# Nanobody design review: peroxiredoxin-6-like isoform X2

Target, peroxiredoxin-6-like isoform X2 from Amphibalanus amphitrite: MVVLGEIFPNFEAESTEGHIRFHDFIRGSWCILLAHPSDFTPVCTTEMGAAAKMAPALLRRGVKMACISCDPVSSHKTWIEDIRAYNGLGSGPFPFPIISDEERQLAKKLGMIDPDEPRFDNKPATARAVFIIGPDLRLKLSMLYPGTTGRNFAEIQRIMESLLVTAKHKVVTPEQWQTRRPIRRKPVSEEQAPVEEPERRNTRRAWLAKSVSWCRS

Starting nanobody (numbered sequentially, not by an antibody scheme): QVQLVESGGGLVQPGGSLRLSCAASGISLRTANVGWYRQAPGKQRELVARSLGGSFIAYADSVKGRFTISRDNDKSTVYLQMNSLKPEDTAVYYCNIAYRSKETGRIELSWGQGTQVTVSS

The two are predicted to dock like this:
């Protein structure tokens, strides 16, 4: 398992954007790597929509995104159309690669095998994970969720903002710290706040209550 | 082995209706992730409708309100009801099932051979 401050693995894998050597993909940027258990499931589909909506703004800030699961690239490519349709995304290039960890090598190395997930011939689905890697290729933050708990992308954005601010300044951010709109005033939490729009609320969707039971069939 | 056979395509006038069928074998549809795609000449294949597990349904913007995906689990058949057809709906329509392989634990896709829909005066 990779610990905070260690160099993140320089894995190589196929993706929806072709072959990736992970450290070359980062190339001096920040990276948010999102692991999901399975393509074509409601929770993952809504999560990838949220990620796709965040990605352009993050890229302008020097933050790349990528997703990964154990599913093959052919599944990822077909699934992108579902992600667009479910989340009201437009046509055009999908904003980040979806990587295939078919051999489960990275899933095992990063501790993403959830023993409570359904097994198919001893090949379980993976947990939901967030890894944030800095420009120095070191792990800055990780979050590990069971397959039954969807991630909060507003929170992922919030922690990404904190990492950007604290990397730039010798400051810390308090509990519930938020980026404030520049027109109102700078935050008073001991540091200069980033100049960004207020956090957008996630839309509510009636089907979220049905998210997991059929994923296991 | 999962197999899919589409039927119900044909020539129809603008404003008309067609119902496409996709007979599935080798899989239970009760929890299957089924979808319809189409490919017009010279264009890339695009999603038309997806049903994940039967109740999580999405449509392409171009067909919302006109097309309806449904299934009959007992007959192992997926349907696409197409109403108010337009010339731009002319394409080969493909049935698709995404399922988790028992052998690998990963998502695999099966496709039908396609059925032609032509909307023309």
């Amino acid at each position: 398992m990779v610990v905070l401050g260690e160099i993140f693995p320089n894995f190589e894998a196929e993706s929806t954007e072709g072959h990736i050597r992970f450290h070359d993909f980062i190339r001096g940027s920040w990276c948010i790597l999102l692991a999901h258990p399975s393509d074509f499931t409601p929770v993952c589909t809504t999560e990838m929509g949220a990620a796709a909506k965040m990605a352009p703004a993050l890229l302008r800030r020097g933050v790349k995104m990528a997703c990964i699961s154990c599913d093959p690239v052919s599944s990822h490519k077909t699934w992108i159309e579902d992600i667009r349709a479910y989340n009201g995304l437009g046509s055009g290039p999908f904003p980040f690669p979806i990587i295939s960890d078919e051999e489960r090598q990275l899933a095992k190395k990063l501790g993403m095998i959830d023993p409570d997930e359904p097994r198919f011939d001893n090949k379980p689905a993976t947990a939901r994970a967030v890894f944030i890697i800095g420009p120095d290729l070191r792990l800055k933050l990780s979050m590990l969720y069971p397959g039954t708990t969807g991630r909060n992308f507003a929170e992922i954005q919030r922690i990404m903002e904190s990492l950007l601010v604290t990397a730039k300044h010798k400051v810390v951010t308090p509990e519930q710290w938020q980026t404030r709109r520049p027109i109102r005033r700078k935050p008073v939490s001991e540091e200069q706040a980033p100049v960004e729009e207020p956090e957008r609320r996630n839309t509510r969707r009636a089907w979220l209550a049905k998210s997991v039971s059929w994923c296991r069939s | 082995q999962v197999q899919l056979v589409e039927s119900g395509g044909g020539l129809v006038q603008p404003g008309g209706s067609l119902r496409l069928s996709c007979a599935a074998s080798g899989i239970s549809l009760r929890t299957a992730n089924v979808g319809w795609y189409r490919q017009a000449p010279g264009k890339q294949r695009e999603l038309v409708a997806r049903s994940l597990g039967g109740s999580f349904i999405a449509y392409a913007d171009s067909v919302k309100g006109r097309f309806t995906i449904s299934r009959d689990n007992d007959k192992s058949t997926v349907y696409l009801q197409m109403n108010s057809l337009k010339p731009e709906d002319t394409a080969v329509y493909y049935c698709n099932i995404a399922y988790r392989s028992k052998e690998t634990g990963r998502i695999e896709l099966s496709w039908g051979q396609g059925t032609q829909v032509t909307v023309s005066s």

All structures and outcomes here are computed predictions, not laboratory measurements.

## 1. p.Phe56Tyr and p.Ala98Trp

Against the starting design, this variant loses heavily on predicted affinity. Originally, Phe56 in CDR2 lies against target Pro42, Thr45, Thr46 and Tyr86, while Ala98 in CDR3 meets target Phe40. The variant has no reliable pose. Tryptophan may crowd a space suited to alanine, but neither mutation is tested alone.

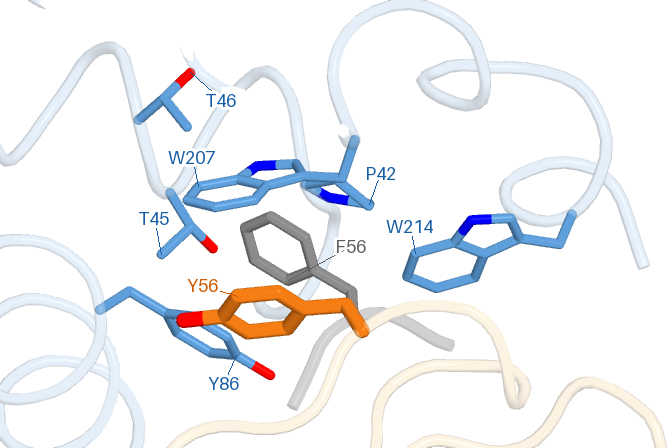
p.Phe56Tyr overlaid on the earlier pose near target Pro42, Thr45, Thr46 and Tyr86, with the old side chain gray, the new one orange and target residues blue. Throughout, dashed lines are the polar contacts of just the one model drawn; the text counts only contacts that most of the models share.

## 2. p.Arg100Lys and p.Leu109Ala

Introducing these CDR3 mutations sharply lowers predicted affinity. Arg100 hydrogen-bonds to target Ser38 and rests on Phe120; Leu109 covers target Phe40, Ser75 and Thr78. Lysine lacks arginine's flat bonding group and alanine gives up hydrophobic bulk, so either could explain why no convincing pose emerges.

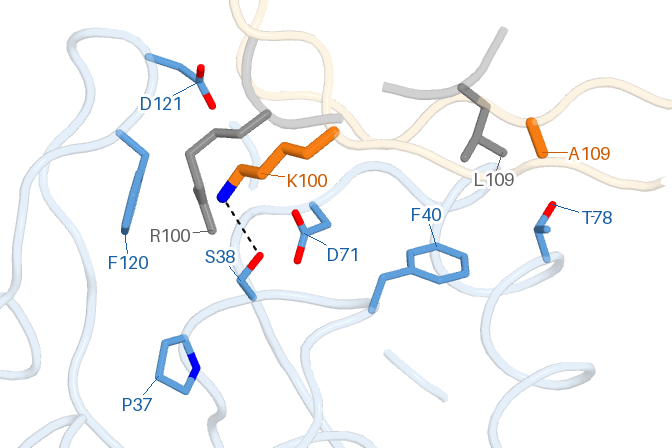
p.Arg100Lys and p.Leu109Ala with target Ser38, Phe40, Thr78 and Phe120.

## 3. p.Ile57Val and p.Gly105Pro

Carrying this pair, the binder is expected to attach far less firmly. Ile57 in CDR2 only grazes target Tyr86, and Gly105 in CDR3 brushes target Arg104 and Phe120. Such light contacts cannot explain the loss of a dependable pose, though proline may forbid a loop shape that glycine allows.

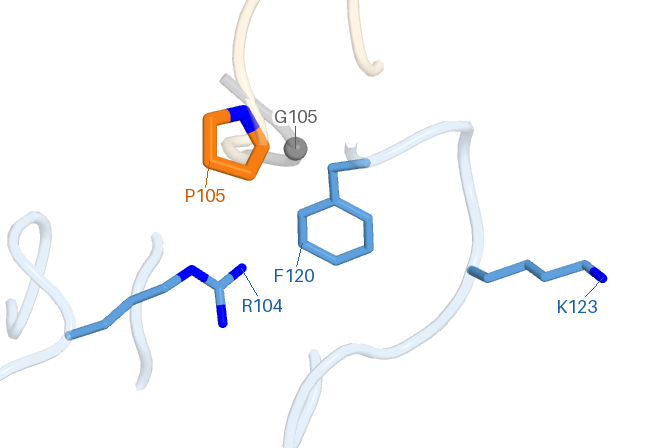
p.Gly105Pro with target Arg104, Phe120 and Lys123.

## 4. p.Gly105Lys and p.Arg106Ile

Predicted affinity after these CDR3 mutations stands below that of the starting design. Lys105 gains packing on target Phe120 and Asp121. However, Ile106 touches only target Pro72, where arginine lay along Cys70 and Asp71 and held Glu102 by a salt bridge and a backbone hydrogen bond. Losing that charge pairing plausibly outweighs the gain.

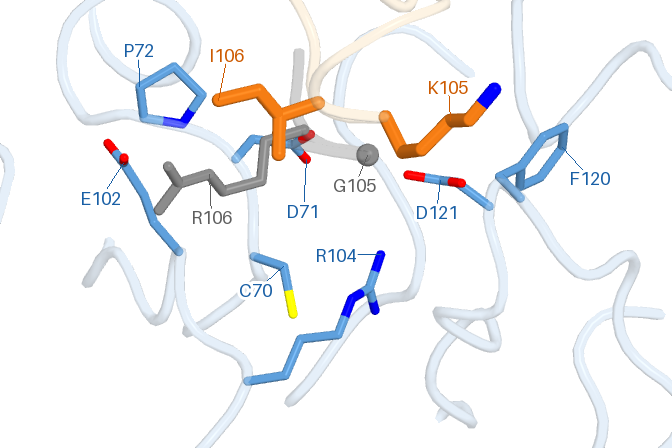
p.Gly105Lys and p.Arg106Ile with target Asp71, Pro72, Glu102, Phe120 and Asp121.

## 5. p.Asn33Leu and p.Arg50Asn

With these mutations, the binder is predicted to bind much worse. Asn33 in CDR1 hydrogen-bonds to the backbone of target Phe40. Arg50 in CDR2 lies against target Phe40 and Tyr86 and forms a salt bridge with Asp82. The variant finds no credible pose, perhaps because a short, neutral asparagine cannot replace that bridge.

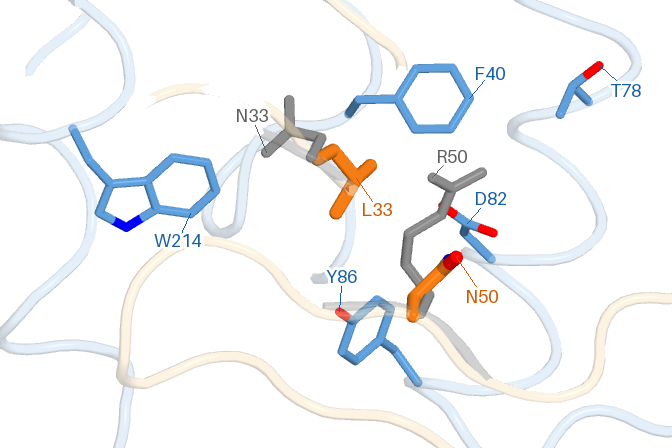
p.Asn33Leu and p.Arg50Asn overlaid on the earlier pose near target Phe40, Asp82 and Tyr86.

## 6. p.Thr31Tyr and p.Ser51Pro

Modelled binding deteriorates versus the starting design. In CDR1, Tyr31 reaches target Ser217 where threonine had no steady partner; in CDR2, Pro51 loses serine's faint touch on target Tyr86. Binder Asn33 picks up target Trp214, but Ala58, Thr104 and Ile107 lose contacts with target Ala85, Arg104 and Asp39, respectively. Reaching the target's tail seems poor compensation.

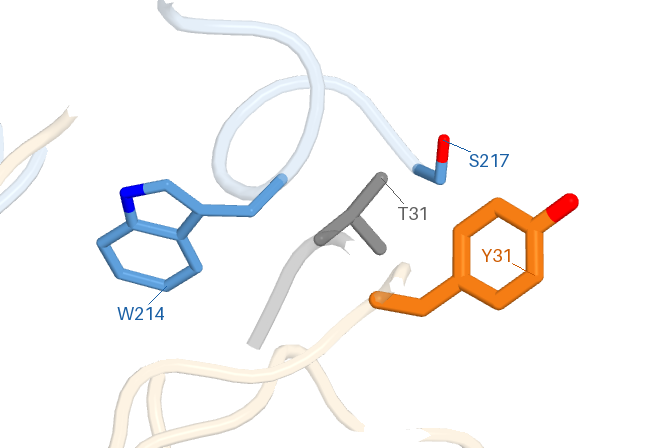
p.Thr31Tyr near target Trp214 and Ser217, with the old binder overlaid on the new pose.

## 7. p.Ala98Gln and p.Arg106Lys

This variant loses to the starting design by a wide margin in predicted affinity, and its pose is unresolved. Glutamine puts a larger, polar group where Ala98 meets target Phe40. Lysine keeps Arg106's charge but may not reproduce its bonds to target Glu102. Since a pose survives even isoleucine at 106 in design 4, suspicion leans toward position 98.

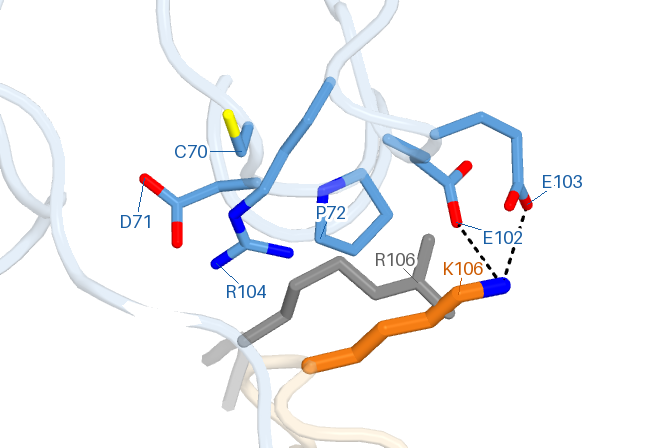
p.Arg106Lys with target Cys70, Asp71, Pro72 and Glu102.

## 8. p.Ser55Asp and p.Ile107Lys

Introducing this pair raises predicted affinity, making it the best design so far. Position 55 in CDR2 has no steady contact before or after. In CDR3, Lys107 gives up isoleucine's packing on target Phe40 and Ser75, keeps its contacts with Asp39 and Asp71, and adds a hydrogen bond to the Asp39 backbone. Neighboring Arg106 gains target Pro72 and a bond to the Cys70 backbone. A positive charge probably suits this acidic patch, and both mutations carry forward.

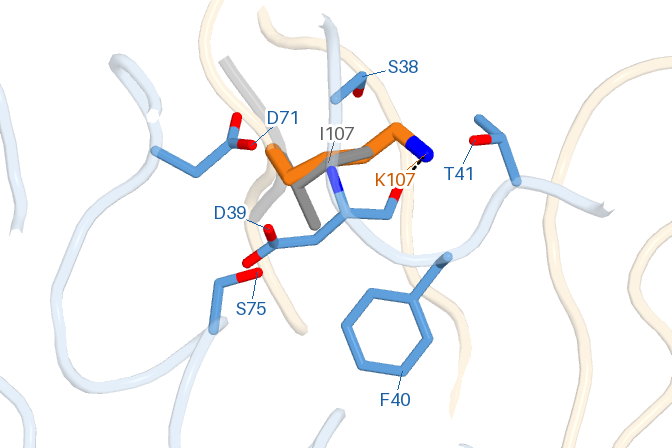
p.Ile107Lys with target Asp39, Phe40, Asp71 and Ser75.

## 9. p.Arg50Trp and p.Phe56His

Carrying these mutations, the binder is expected to attach much less firmly than design 8, with no trustworthy pose. Tryptophan cannot form Arg50's salt bridge with target Asp82, and histidine offers a more polar ring where Phe56 meets target Pro42 and Tyr86. Either could be responsible.

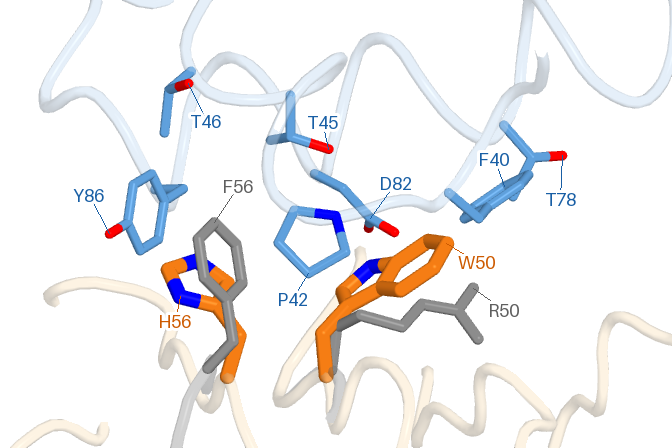
p.Arg50Trp and p.Phe56His overlaid on the earlier pose near target Phe40, Pro42, Asp82 and Tyr86.

## 10. p.Arg50Gly and p.Ala58Ser

Predicted affinity after this pair falls far below that of the best design so far. Glycine removes the side chain that engages target Phe40 and Asp82, while serine adds polarity where Ala58 in CDR2 meets target Ala85 and Tyr86. Again the pose is uncertain after Arg50 is replaced, which suggests its salt bridge matters.

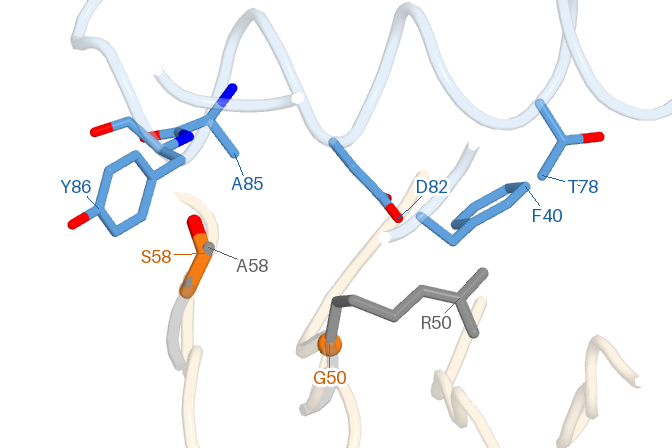
p.Arg50Gly and p.Ala58Ser overlaid on the earlier pose near target Phe40, Asp82, Ala85 and Tyr86.

## 11. p.Phe56Leu and p.Ala58Pro

With these mutations, the binder is predicted to bind about as well as design 8, which remains the base. Leu56 keeps target Pro42 and Tyr86 but trades Thr45 and Thr46 for Trp207; Pro58 preserves alanine's contacts. Binder Asp55 and Arg100 reach the target's tail, while Asn33 and Leu52 lose packing on target Phe40 and Pro42, respectively. Gains and losses appear to cancel.

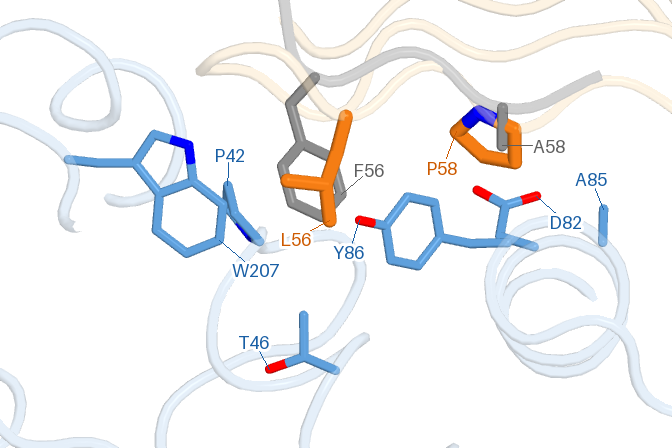
p.Phe56Leu and p.Ala58Pro near target Pro42, Ala85, Tyr86 and Trp207, with the old binder overlaid on the new pose.

## 12. p.Gly53Thr and p.Ala58Ile

Modelled binding improves over design 8, and both CDR2 mutations carry forward. Thr53 skims target Pro42, where glycine had no steady contact. Ile58 meets target Ala85 and Tyr86 as alanine did, and its larger hydrophobic side chain may fit that helix more snugly. Binder Leu52 also gains target Thr41, and Lys102 gains target Asp121, so the credit cannot be assigned.

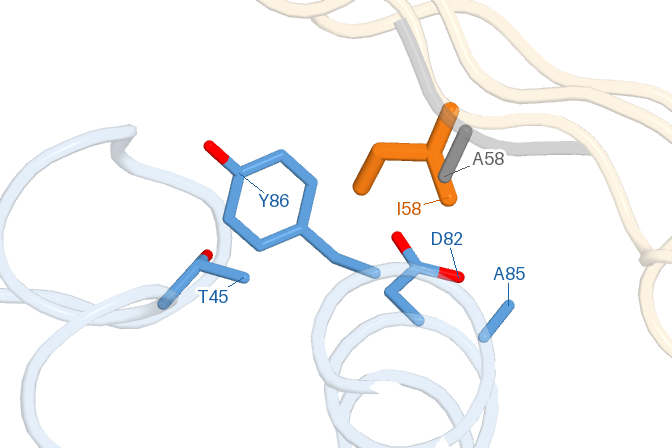
p.Ala58Ile with target Thr45, Asp82, Ala85 and Tyr86.

## 13. p.Phe56Tyr and p.Gly105Asn

Against the best design so far, this variant loses badly on predicted affinity. Tyr56 hydrogen-bonds to target Tyr86 but leaves Thr46. Asn105 keeps glycine's backbone bond to target Arg104 and adds contacts with Phe120 and Lys123. Meanwhile, binder Arg106 loses target Cys70 and Pro72, and Lys102 loses target Asp121. CDR3 may be displaced, though the contacts only partly explain so large a drop.

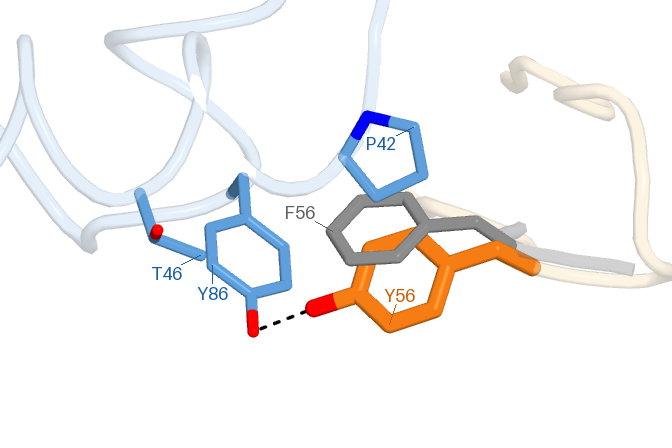
p.Phe56Tyr with target Pro42, Thr46 and Tyr86.

## 14. p.Leu52Phe and p.Thr104Asp

Introducing this pair lowers predicted affinity relative to design 12. Phe52 covers the same target residues as leucine, Phe40 through Pro42. In CDR3, Asp104 loses threonine's backbone bond to target Arg104 and merely grazes Lys123. Target Ala85 passes from binder Ile58 to Leu47, Phe56 picks up target Trp207, and Lys102 leaves target Asp121. The lost bond is one plausible cost.

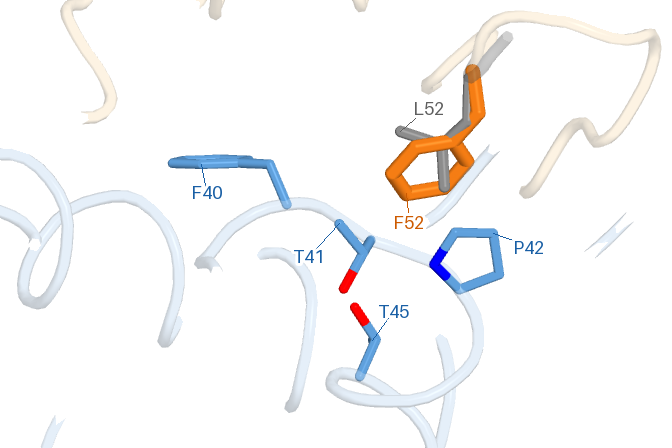
p.Leu52Phe near target Phe40, Thr41 and Pro42, with the old binder overlaid on the new pose.

## 15. p.Asn33Ala and p.Lys102Arg

Carrying these mutations, the binder is expected to attach more firmly than design 12, and both are kept. Ala33 gives up asparagine's hydrogen bond and packing with target Phe40. In CDR3, Arg102 only brushes target Phe120 and Asp121, whereas lysine rested on Asp121. Binder Arg100 gains a bond to the backbone of target Lys123, but the contacts do not clearly explain the improvement.

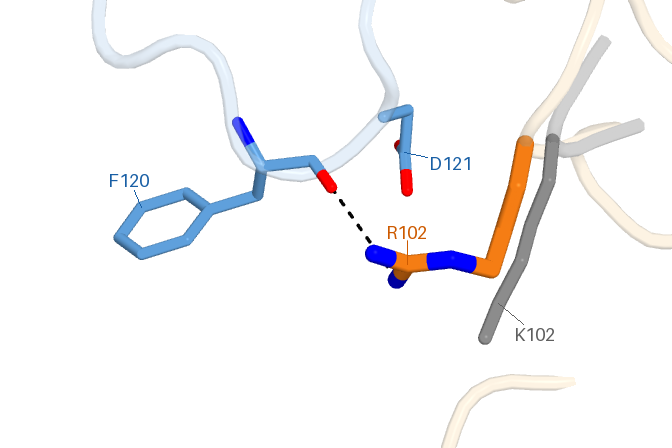
p.Lys102Arg with target Phe120 and Asp121.

## The best design and what the target wants

Design 15 is the best overall, with a confidently modelled interface and predicted binding far better than at the start. It carries p.Asn33Ala, p.Gly53Thr, p.Ser55Asp, p.Ala58Ile, p.Lys102Arg and p.Ile107Lys.

Final sequence: QVQLVESGGGLVQPGGSLRLSCAASGISLRTAAVGWYRQAPGKQRELVARSLTGDFIIYADSVKGRFTISRDNDKSTVYLQMNSLKPEDTAVYYCNIAYRSRETGRKELSWGQGTQVTVSS

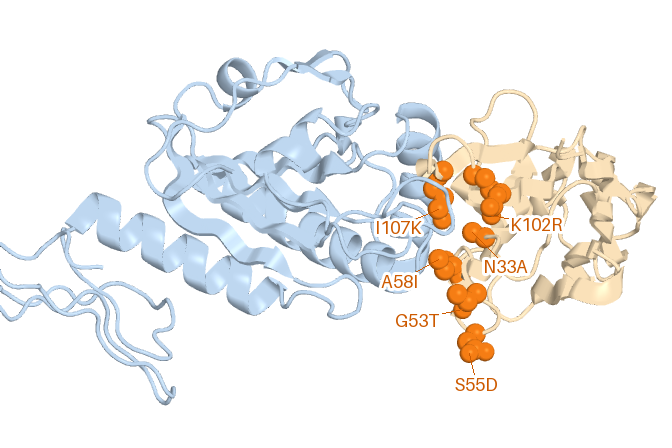
The final complex, with the target pale blue, the binder pale orange and side chains that differ from the start as orange spheres.

The predictions favor long, positive side chains facing the target's acidic residues: binder Arg50 at Asp82, Arg106 at Glu102, and Lys107 at Asp39 and Asp71. They also favor nonpolar cover, with binder Leu52, Leu109 and a small Ala98 around target Phe40, Phe56 against Pro42 and Tyr86, and Ile58 against Ala85 and Tyr86. Framework Tyr37, Leu47 and Trp111 support the target helix spanning Thr78 to Asp82, though they are never varied. Binder Arg100 and Thr104 add hydrogen bonds to target Lys123 and Arg104, respectively, while Asn33's bond is dispensable.

Because every mutation comes paired, the cautions are inferences. The predictions argue against replacing binder Arg50, Arg106 or Gly105, enlarging Ala98, or putting a more polar ring at 56. Extra contacts with the target's tail bring no predicted gain.